# Fitting a minibinder to the RelE toxin of Morganella

This site on the Morganella addiction module toxin RelE poses a mixed chemical problem. Its helices present greasy side chains among lysines and acids, and next to them runs a strand with backbone groups open to hydrogen bonding. A partner has to cover the nonpolar surface while accommodating polar groups that would otherwise face water.

Target sequence: MPVHFSYTETFVISVKDSNVKKLFVAELIDDFEQRLTPYPEVCEVSKMLRSLGVNKYREFLSRNGYRIFYSVLKNSLNGYHVTAHALIHQRQDMQSLLFNRLLEY

The starting design was a helical minibinder of 88 residues: SKYKYLSFEEVLRYYAEAANIVALTNSKIAREYLKQIKRLVKEFLETDATYSEEMSPEEREAYEKRMAEISEKIKSLLEKIIEEVAAN

In silico complex, binder last:
Amino acid sequence: MPVHFSYTETFVISVKDSNVKKLFVAELIDDFEQRLTPYPEVCEVSKMLRSLGVNKYREFLSRNGYRIFYSVLKNSLNGYHVTAHALIHQRQDMQSLLFNRLLEY
Amino acid sequence: SKYKYLSFEEVLRYYAEAANIVALTNSKIAREYLKQIKRLVKEFLETDATYSEEMSPEEREAYEKRMAEISEKIKSLLEKIIEEVAAN
């Protein structure tokens, strides 16, 4: 079953606003796509967002402490659709970023 | 400078737009174009990482020319993806 990856405006803005090195961004996207292709639902549903009443986002954790918040839709005819919504660093204020970025869009 | 090339943000936006459009189709051709864009994004970032204010004029021209070449290829591939998906 094919896996399709999509990236929101919030994701692009969050990468731009982060302190991540540019070269690491390509590696991070590759790692995200490679690890999710066999198992799109491998990562846990975000406990933080669930505590705020939002259950559709999962968290992918990179090797260097960056998180990608993503969602998965399954369509038996078209396969899996994985949408990356935001990149944050573990030490950032996650609640403020998510309220301003994910809940607005 | 005679050479125009994409910024880092613009490269990310081109990749995101290409991925988003390819997600609307099962076309193997569109997926192949996206794979090529992904490779070009890596090349762009690798080339960008060679930048130094201490470059000679010759090195700076080669850098800018390479960045422009990669940028134009990325733009062209997005157009091919759009055309492929529109032809459904």

Nothing was tested at the bench, so every structure and every effect on binding here is a model's prediction. Each mutant was built on the current lead and compared with it.

## 1. A23Q

Ala23, in the binder's first helix, rested against the target's His4. If it became glutamine, binding was predicted to be far poorer, so the starting design stayed the lead.

The mutant could not be placed on the target with confidence. A likely reason is that the longer side chain found too little room against the target's strand.

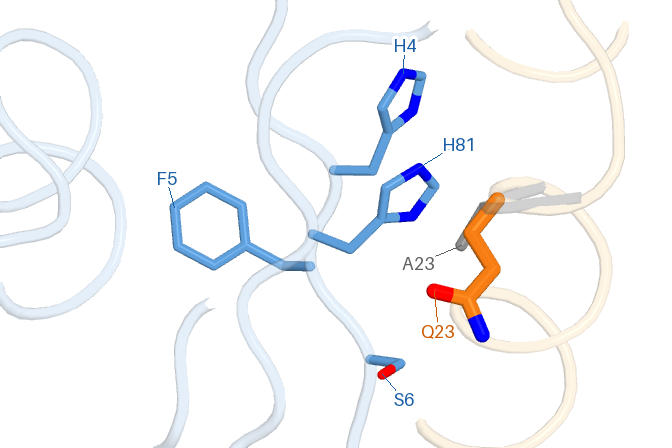
A23Q beside the target's His4, Phe5, Ser6 and His81, with the old side chain gray, the new one orange and target residues blue. Throughout, dashed lines are the polar contacts of just the one model drawn; only those that persist from model to model count as bonds in the text.

## 2. F8V, Y15F and A49Q

The binder's Phe8 lay against the target's Val15, Lys22 and Val25. Its Tyr15 touched target Tyr7 and hydrogen-bonded to Glu33, while its Ala49 grazed target Leu23. Assuming all three mutations, the complex was expected to be less stable, and they were dropped.

No reliable binding mode emerged. Valine may have left a gap where the Phe8 ring had been, but this mutant could not separate the three effects.

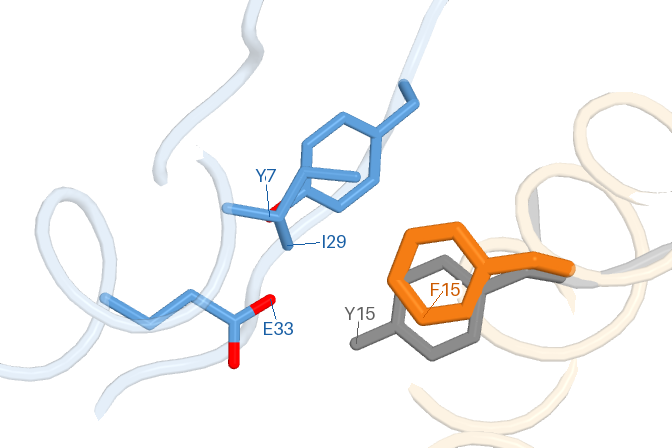
Y15F with the target's Tyr7, Ile29 and Glu33.

## 3. A23L and A49I

The binder's Ala23 sat on target His4, and Ala49, in its second helix, just reached target Leu23. Together these mutations gave what was likely a far poorer binder than the current lead, which stood.

The placement was again uncertain. Crowding at position 23 would fit the glutamine result, although Ile49 may have contributed.

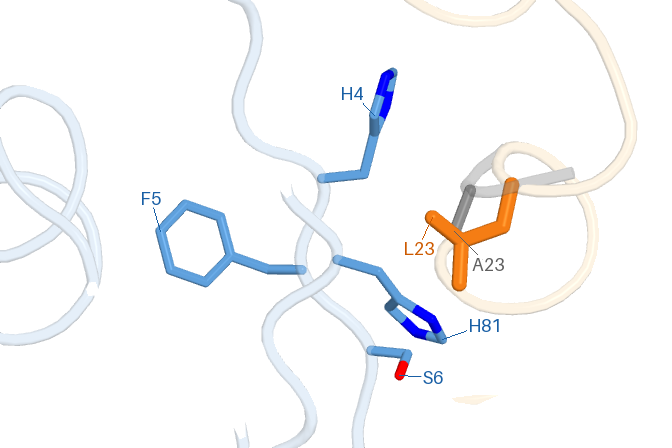
A23L with the target's His4, Phe5, Ser6 and His81.

## 4. A23H

Here the binder's Ala23, next to target His4, alone became histidine. What this produced was much weaker predicted binding, and alanine was retained.

There was no trustworthy complex to inspect. An amide, an aliphatic chain and a ring had now all fared badly here, which suggested that size was the shared problem.

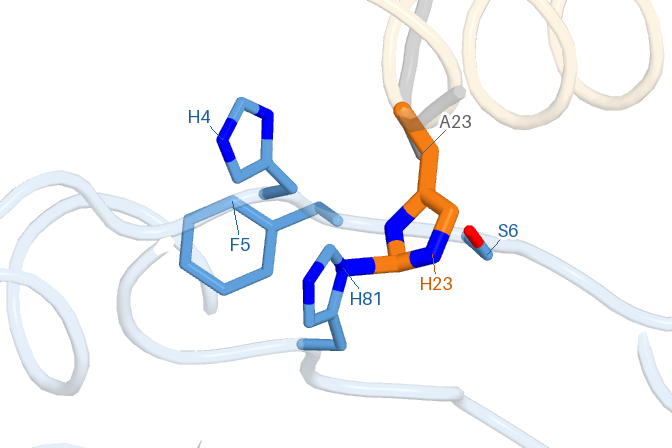
A23H with the target's His4, Phe5, Ser6 and His81.

## 5. E9D, K38R and R66K

The binder's Glu9 formed a salt bridge with target Lys16, and its Lys38 paired with target Asp30 and Glu33. Arg66, in its third helix, had no lasting contact. With these mutations, the modelled complex seemed far more loosely bound, and none was kept.

The model settled on no clear arrangement. Every charge was preserved, so altered reach or shape may have mattered, though no single mutation could be blamed.

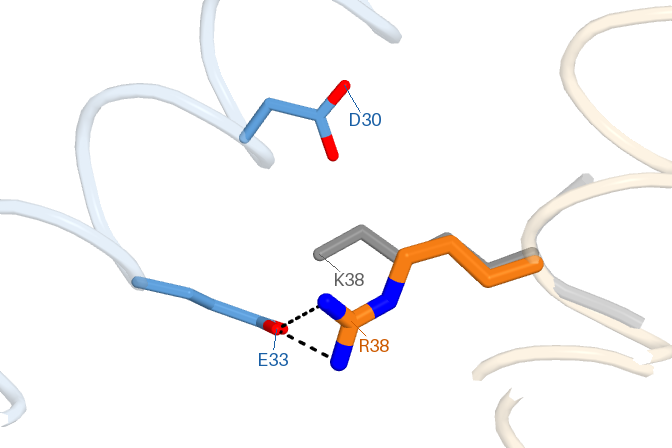
K38R with the target's Asp30 and Glu33.

## 6. Y15F

The binder's Tyr15 leaned on target Tyr7 and offered its hydroxyl to target Glu33. If only that hydroxyl was removed, binding was predicted to be far better. This mutant became the current lead.

Phe15 stayed on target Tyr7 and also met Ile29. The gain came despite the loss of the hydrogen bond, the binder's Glu9 salt bridge to Lys16 and its Lys38 contact with Asp30. A wholly nonpolar ring probably suited this patch, since a buried hydroxyl must repay the cost of leaving water. The second mutant's setback therefore probably came from F8V, A49Q or the combination.

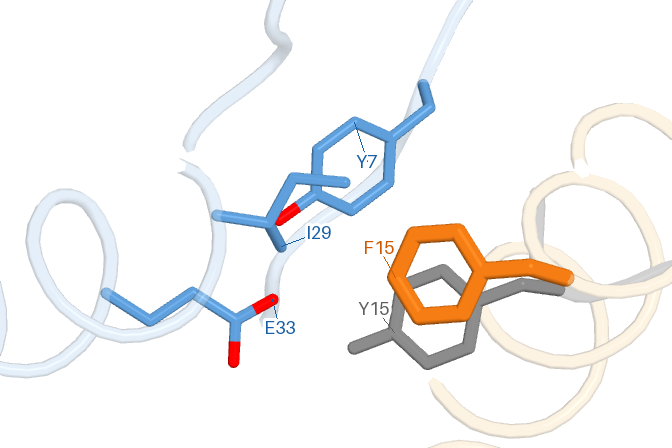
Y15F with the target's Tyr7, Ile29 and Glu33.

## 7. F8V, T25N and K38H

In the current lead, Phe8 touched target Lys22 and Val25, the loop residue Thr25 brushed target His4, and Lys38 paired with target Glu33. Assuming these three mutations, the complex was expected to be far less stable, so the lead was unchanged.

No dependable structure was obtained. Valine covers less surface than phenylalanine, and histidine is shorter than lysine and mostly uncharged; either could have hurt.

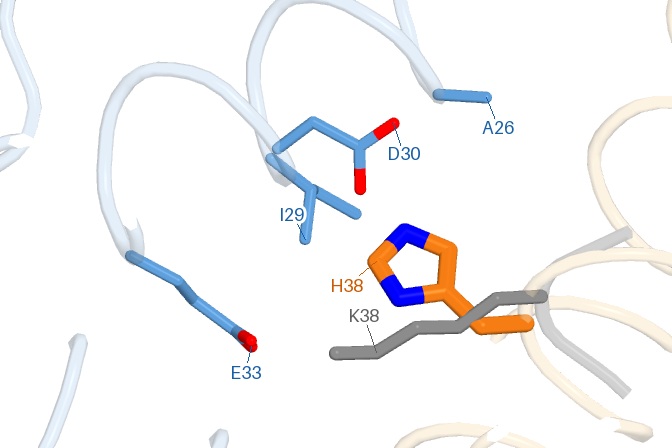
K38H with the target's Ala26, Ile29, Asp30 and Glu33.

## 8. N26D

Asn26, in the binder's loop after the first helix, only skimmed target His4. Aspartate there gave a binder likely on par with the current lead, and it was not adopted.

Asp26 touched His4 just as lightly. The position was probably exposed enough to tolerate a negative charge without profiting from it.

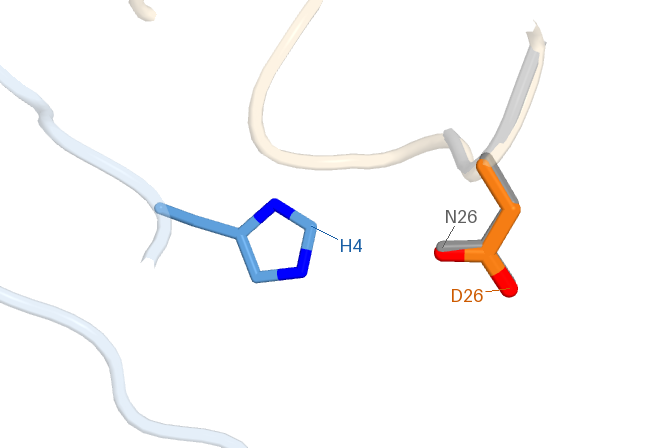
N26D with the target's His4.

## 9. A19K

The binder's Ala19, one helical turn from Phe15, sat against target Tyr7. What lysine produced there was much weaker predicted binding, and it was discarded.

The mutant had no convincing fit to the target. A long, charged side chain probably could neither fit the space alanine had occupied nor stay hydrated in it.

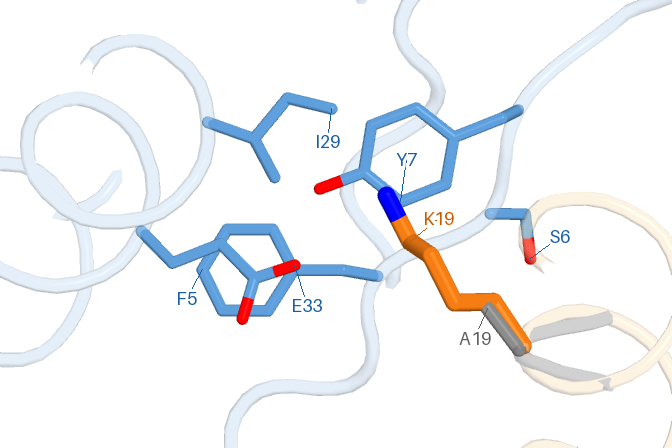
A19K laid onto the current lead's pose, with the target's Phe5, Ser6, Tyr7, Ile29 and Glu33.

## 10. N20H

The binder's Asn20 lay against target Ser6 and hydrogen-bonded to the backbone of Tyr7. With histidine in its place, the modelled complex seemed far more loosely bound, so asparagine stayed.

His20 hardly reached Ser6, and the backbone bond was gone. Elsewhere, the binder's Glu9 regained its salt bridge to target Lys16, its Leu12 met target Val12, and its Ala16 met target Tyr7. These evidently did not compensate, suggesting that the compact amide had the right geometry for the strand.

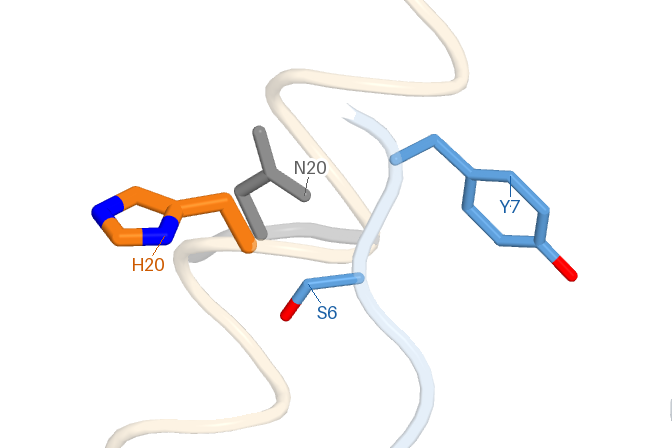
N20H with the target's Ser6 and Tyr7.

## 11. F15L and N26Q

The binder's Phe15 nestled against target Tyr7 and Ile29, and its Asn26 brushed target His4. If both mutations were made, binding was predicted to be far poorer. Neither went forward.

Leu15 lost Tyr7 and scarcely touched Ile29, while Gln26 only grazed target His4 and Asn78. The binder's Leu45 also lost a contact with target Leu23. Removing the ring was the likelier cause, since position 26 had tolerated aspartate, but F15L was not tried alone.

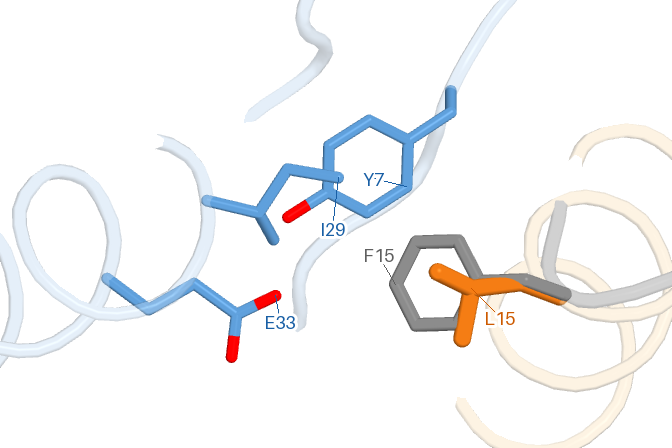
F15L with the target's Tyr7, Ile29 and Glu33.

## 12. E9D, T50E and A87S

The binder's Glu9 rested on target Lys16, while its Thr50 and Ala87 made no persistent contact. Assuming these mutations, the complex was expected to be less stable, and the current lead held.

Asp9 kept its contact with Lys16 and formed a salt bridge to it, and Glu50 and Ser87 stayed clear of the target. The contacts did not explain the decline. Aspartate and serine favor helices less than the residues they replaced, which may have played a part.

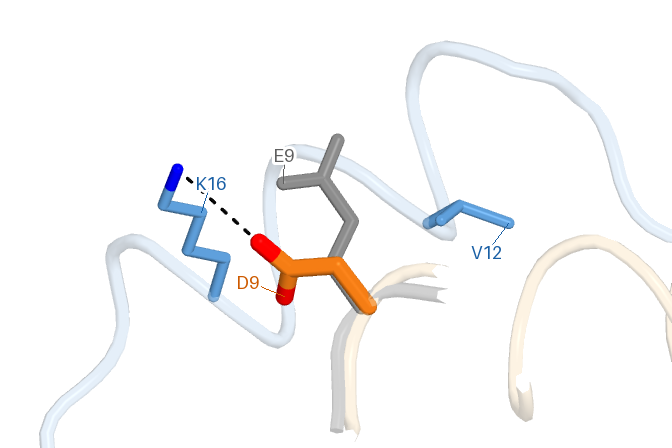
E9D with the target's Val12 and Lys16.

## 13. A19S and R31Q

The binder's Ala19 touched target Tyr7, and Arg31, in its second helix, had no stable contact. This pair of mutations gave what was likely a better binder, which became the current lead.

Ser19 kept the Tyr7 contact and added a hydrogen bond to the backbone of target Phe5. Gln31 remained off the interface. Serine was plausibly small enough to fit where lysine had not, while satisfying a backbone group, although a contribution from R31Q could not be excluded.

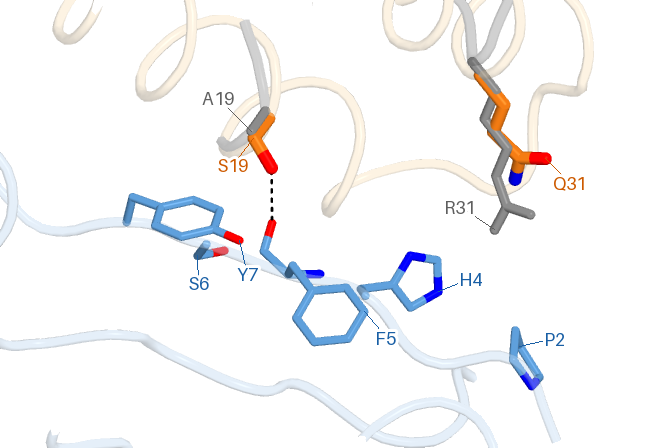
A19S and R31Q with the target's Pro2, His4, Phe5, Ser6 and Tyr7.

## 14. T25S

Thr25, in the binder's loop, made only glancing contact with target His4. What serine produced was essentially unaltered predicted binding, so threonine remained.

Ser25 was equally peripheral, though the binder's neighboring Asn26 gained a hydrogen bond to His4. Neither that bond nor the missing methyl group appeared to matter much.

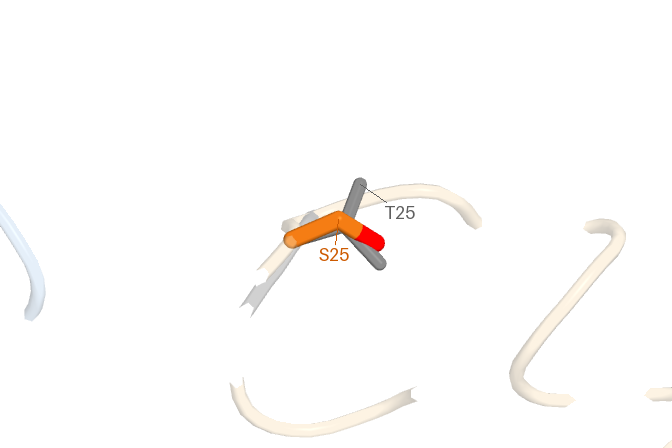
T25S, with no target residue near enough to be drawn.

## 15. F8Y, E79N and I82K

The binder's Phe8 lay on target Val15, Lys22 and Val25, whereas Glu79 and Ile82, in its third helix, had no regular contact. With these mutations, the modelled complex seemed more tightly bound, and all three entered the current lead.

Tyr8 rested only on Lys22, and Asn79 and Lys82 stayed away from the target. The binder's Leu12 gained target Lys16, its Asn26 hydrogen-bonded to target His4, and its Glu46 replaced Leu45 against target Leu23. A small shift in seating may have helped, but the gain could not be assigned to one mutation.

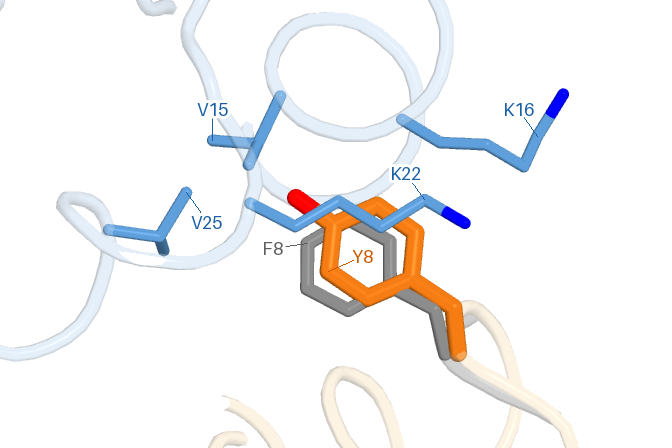
F8Y with the target's Val15, Lys16, Lys22 and Val25.

## 16. Y8F, F15Y and S19A

The binder's Tyr8 touched target Lys22, its Phe15 met target Tyr7 and Ile29, and its Ser19 touched Tyr7 while bonding to the target's Phe5 backbone. If all three reverted to their starting identities, binding was predicted to be far poorer, so the lead stood.

Phe8 regained target Val15 and Val25, and Tyr15 again hydrogen-bonded to Glu33. Salt bridges returned from the binder's Glu9 to target Lys16, and from its Lys38 and Lys42 to target Asp30. However, Ala19 lacked the backbone bond, and the binder's Leu12 lost Lys16. The sixth mutant pointed to the restored Tyr15 hydroxyl as one likely cause.

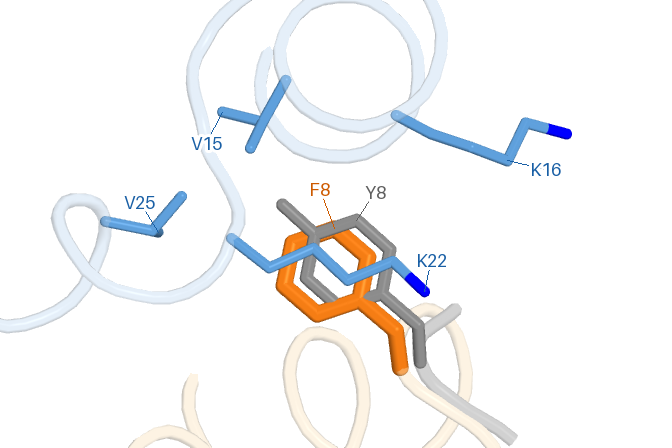
Y8F with the target's Val15, Lys16, Lys22 and Val25.

## What this target wants

The best design was the fifteenth mutant, carrying F8Y, Y15F, A19S, R31Q, E79N and I82K. It had a confidently modelled interface and was predicted to bind far better than the start.

Final sequence: SKYKYLSYEEVLRYFAEASNIVALTNSKIAQEYLKQIKRLVKEFLETDATYSEEMSPEEREAYEKRMAEISEKIKSLLNKIKEEVAAN

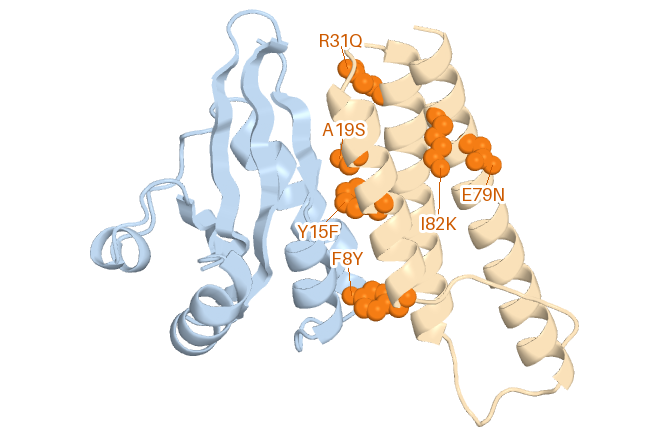
The whole final complex, with the target pale blue, the binder pale orange and side chains that differ from the start as orange spheres.

The predictions favored phenylalanine at binder position 15, against the target's Tyr7 and Ile29; this was the clearest single improvement. Along the target's strand they favored compact side chains: alanine at 23, asparagine at 20 bonding to the Tyr7 backbone and, less certainly, serine at 19 bonding to the Phe5 backbone.

On the target's helices, the favored design placed an aromatic ring at binder position 8 against Lys22, with Leu12 on Val15 and Lys16. The binder's Lys38 and Asp48 paired with target Glu33 and Lys22, though neither was varied alone. Binder loop positions 25 and 26 tolerated conservative changes.

The predictions argued against bulk at binder positions 19 and 23, histidine at 20 and tyrosine at 15. Mutants with valine at 8, aspartate at 9, leucine at 15 or a replacement for Lys38 also fared poorly, but always carried other mutations. Extra salt bridges were no guarantee of better predicted binding, which seemed to depend more on nonpolar fit and on hydrogen bonds to the target's backbone.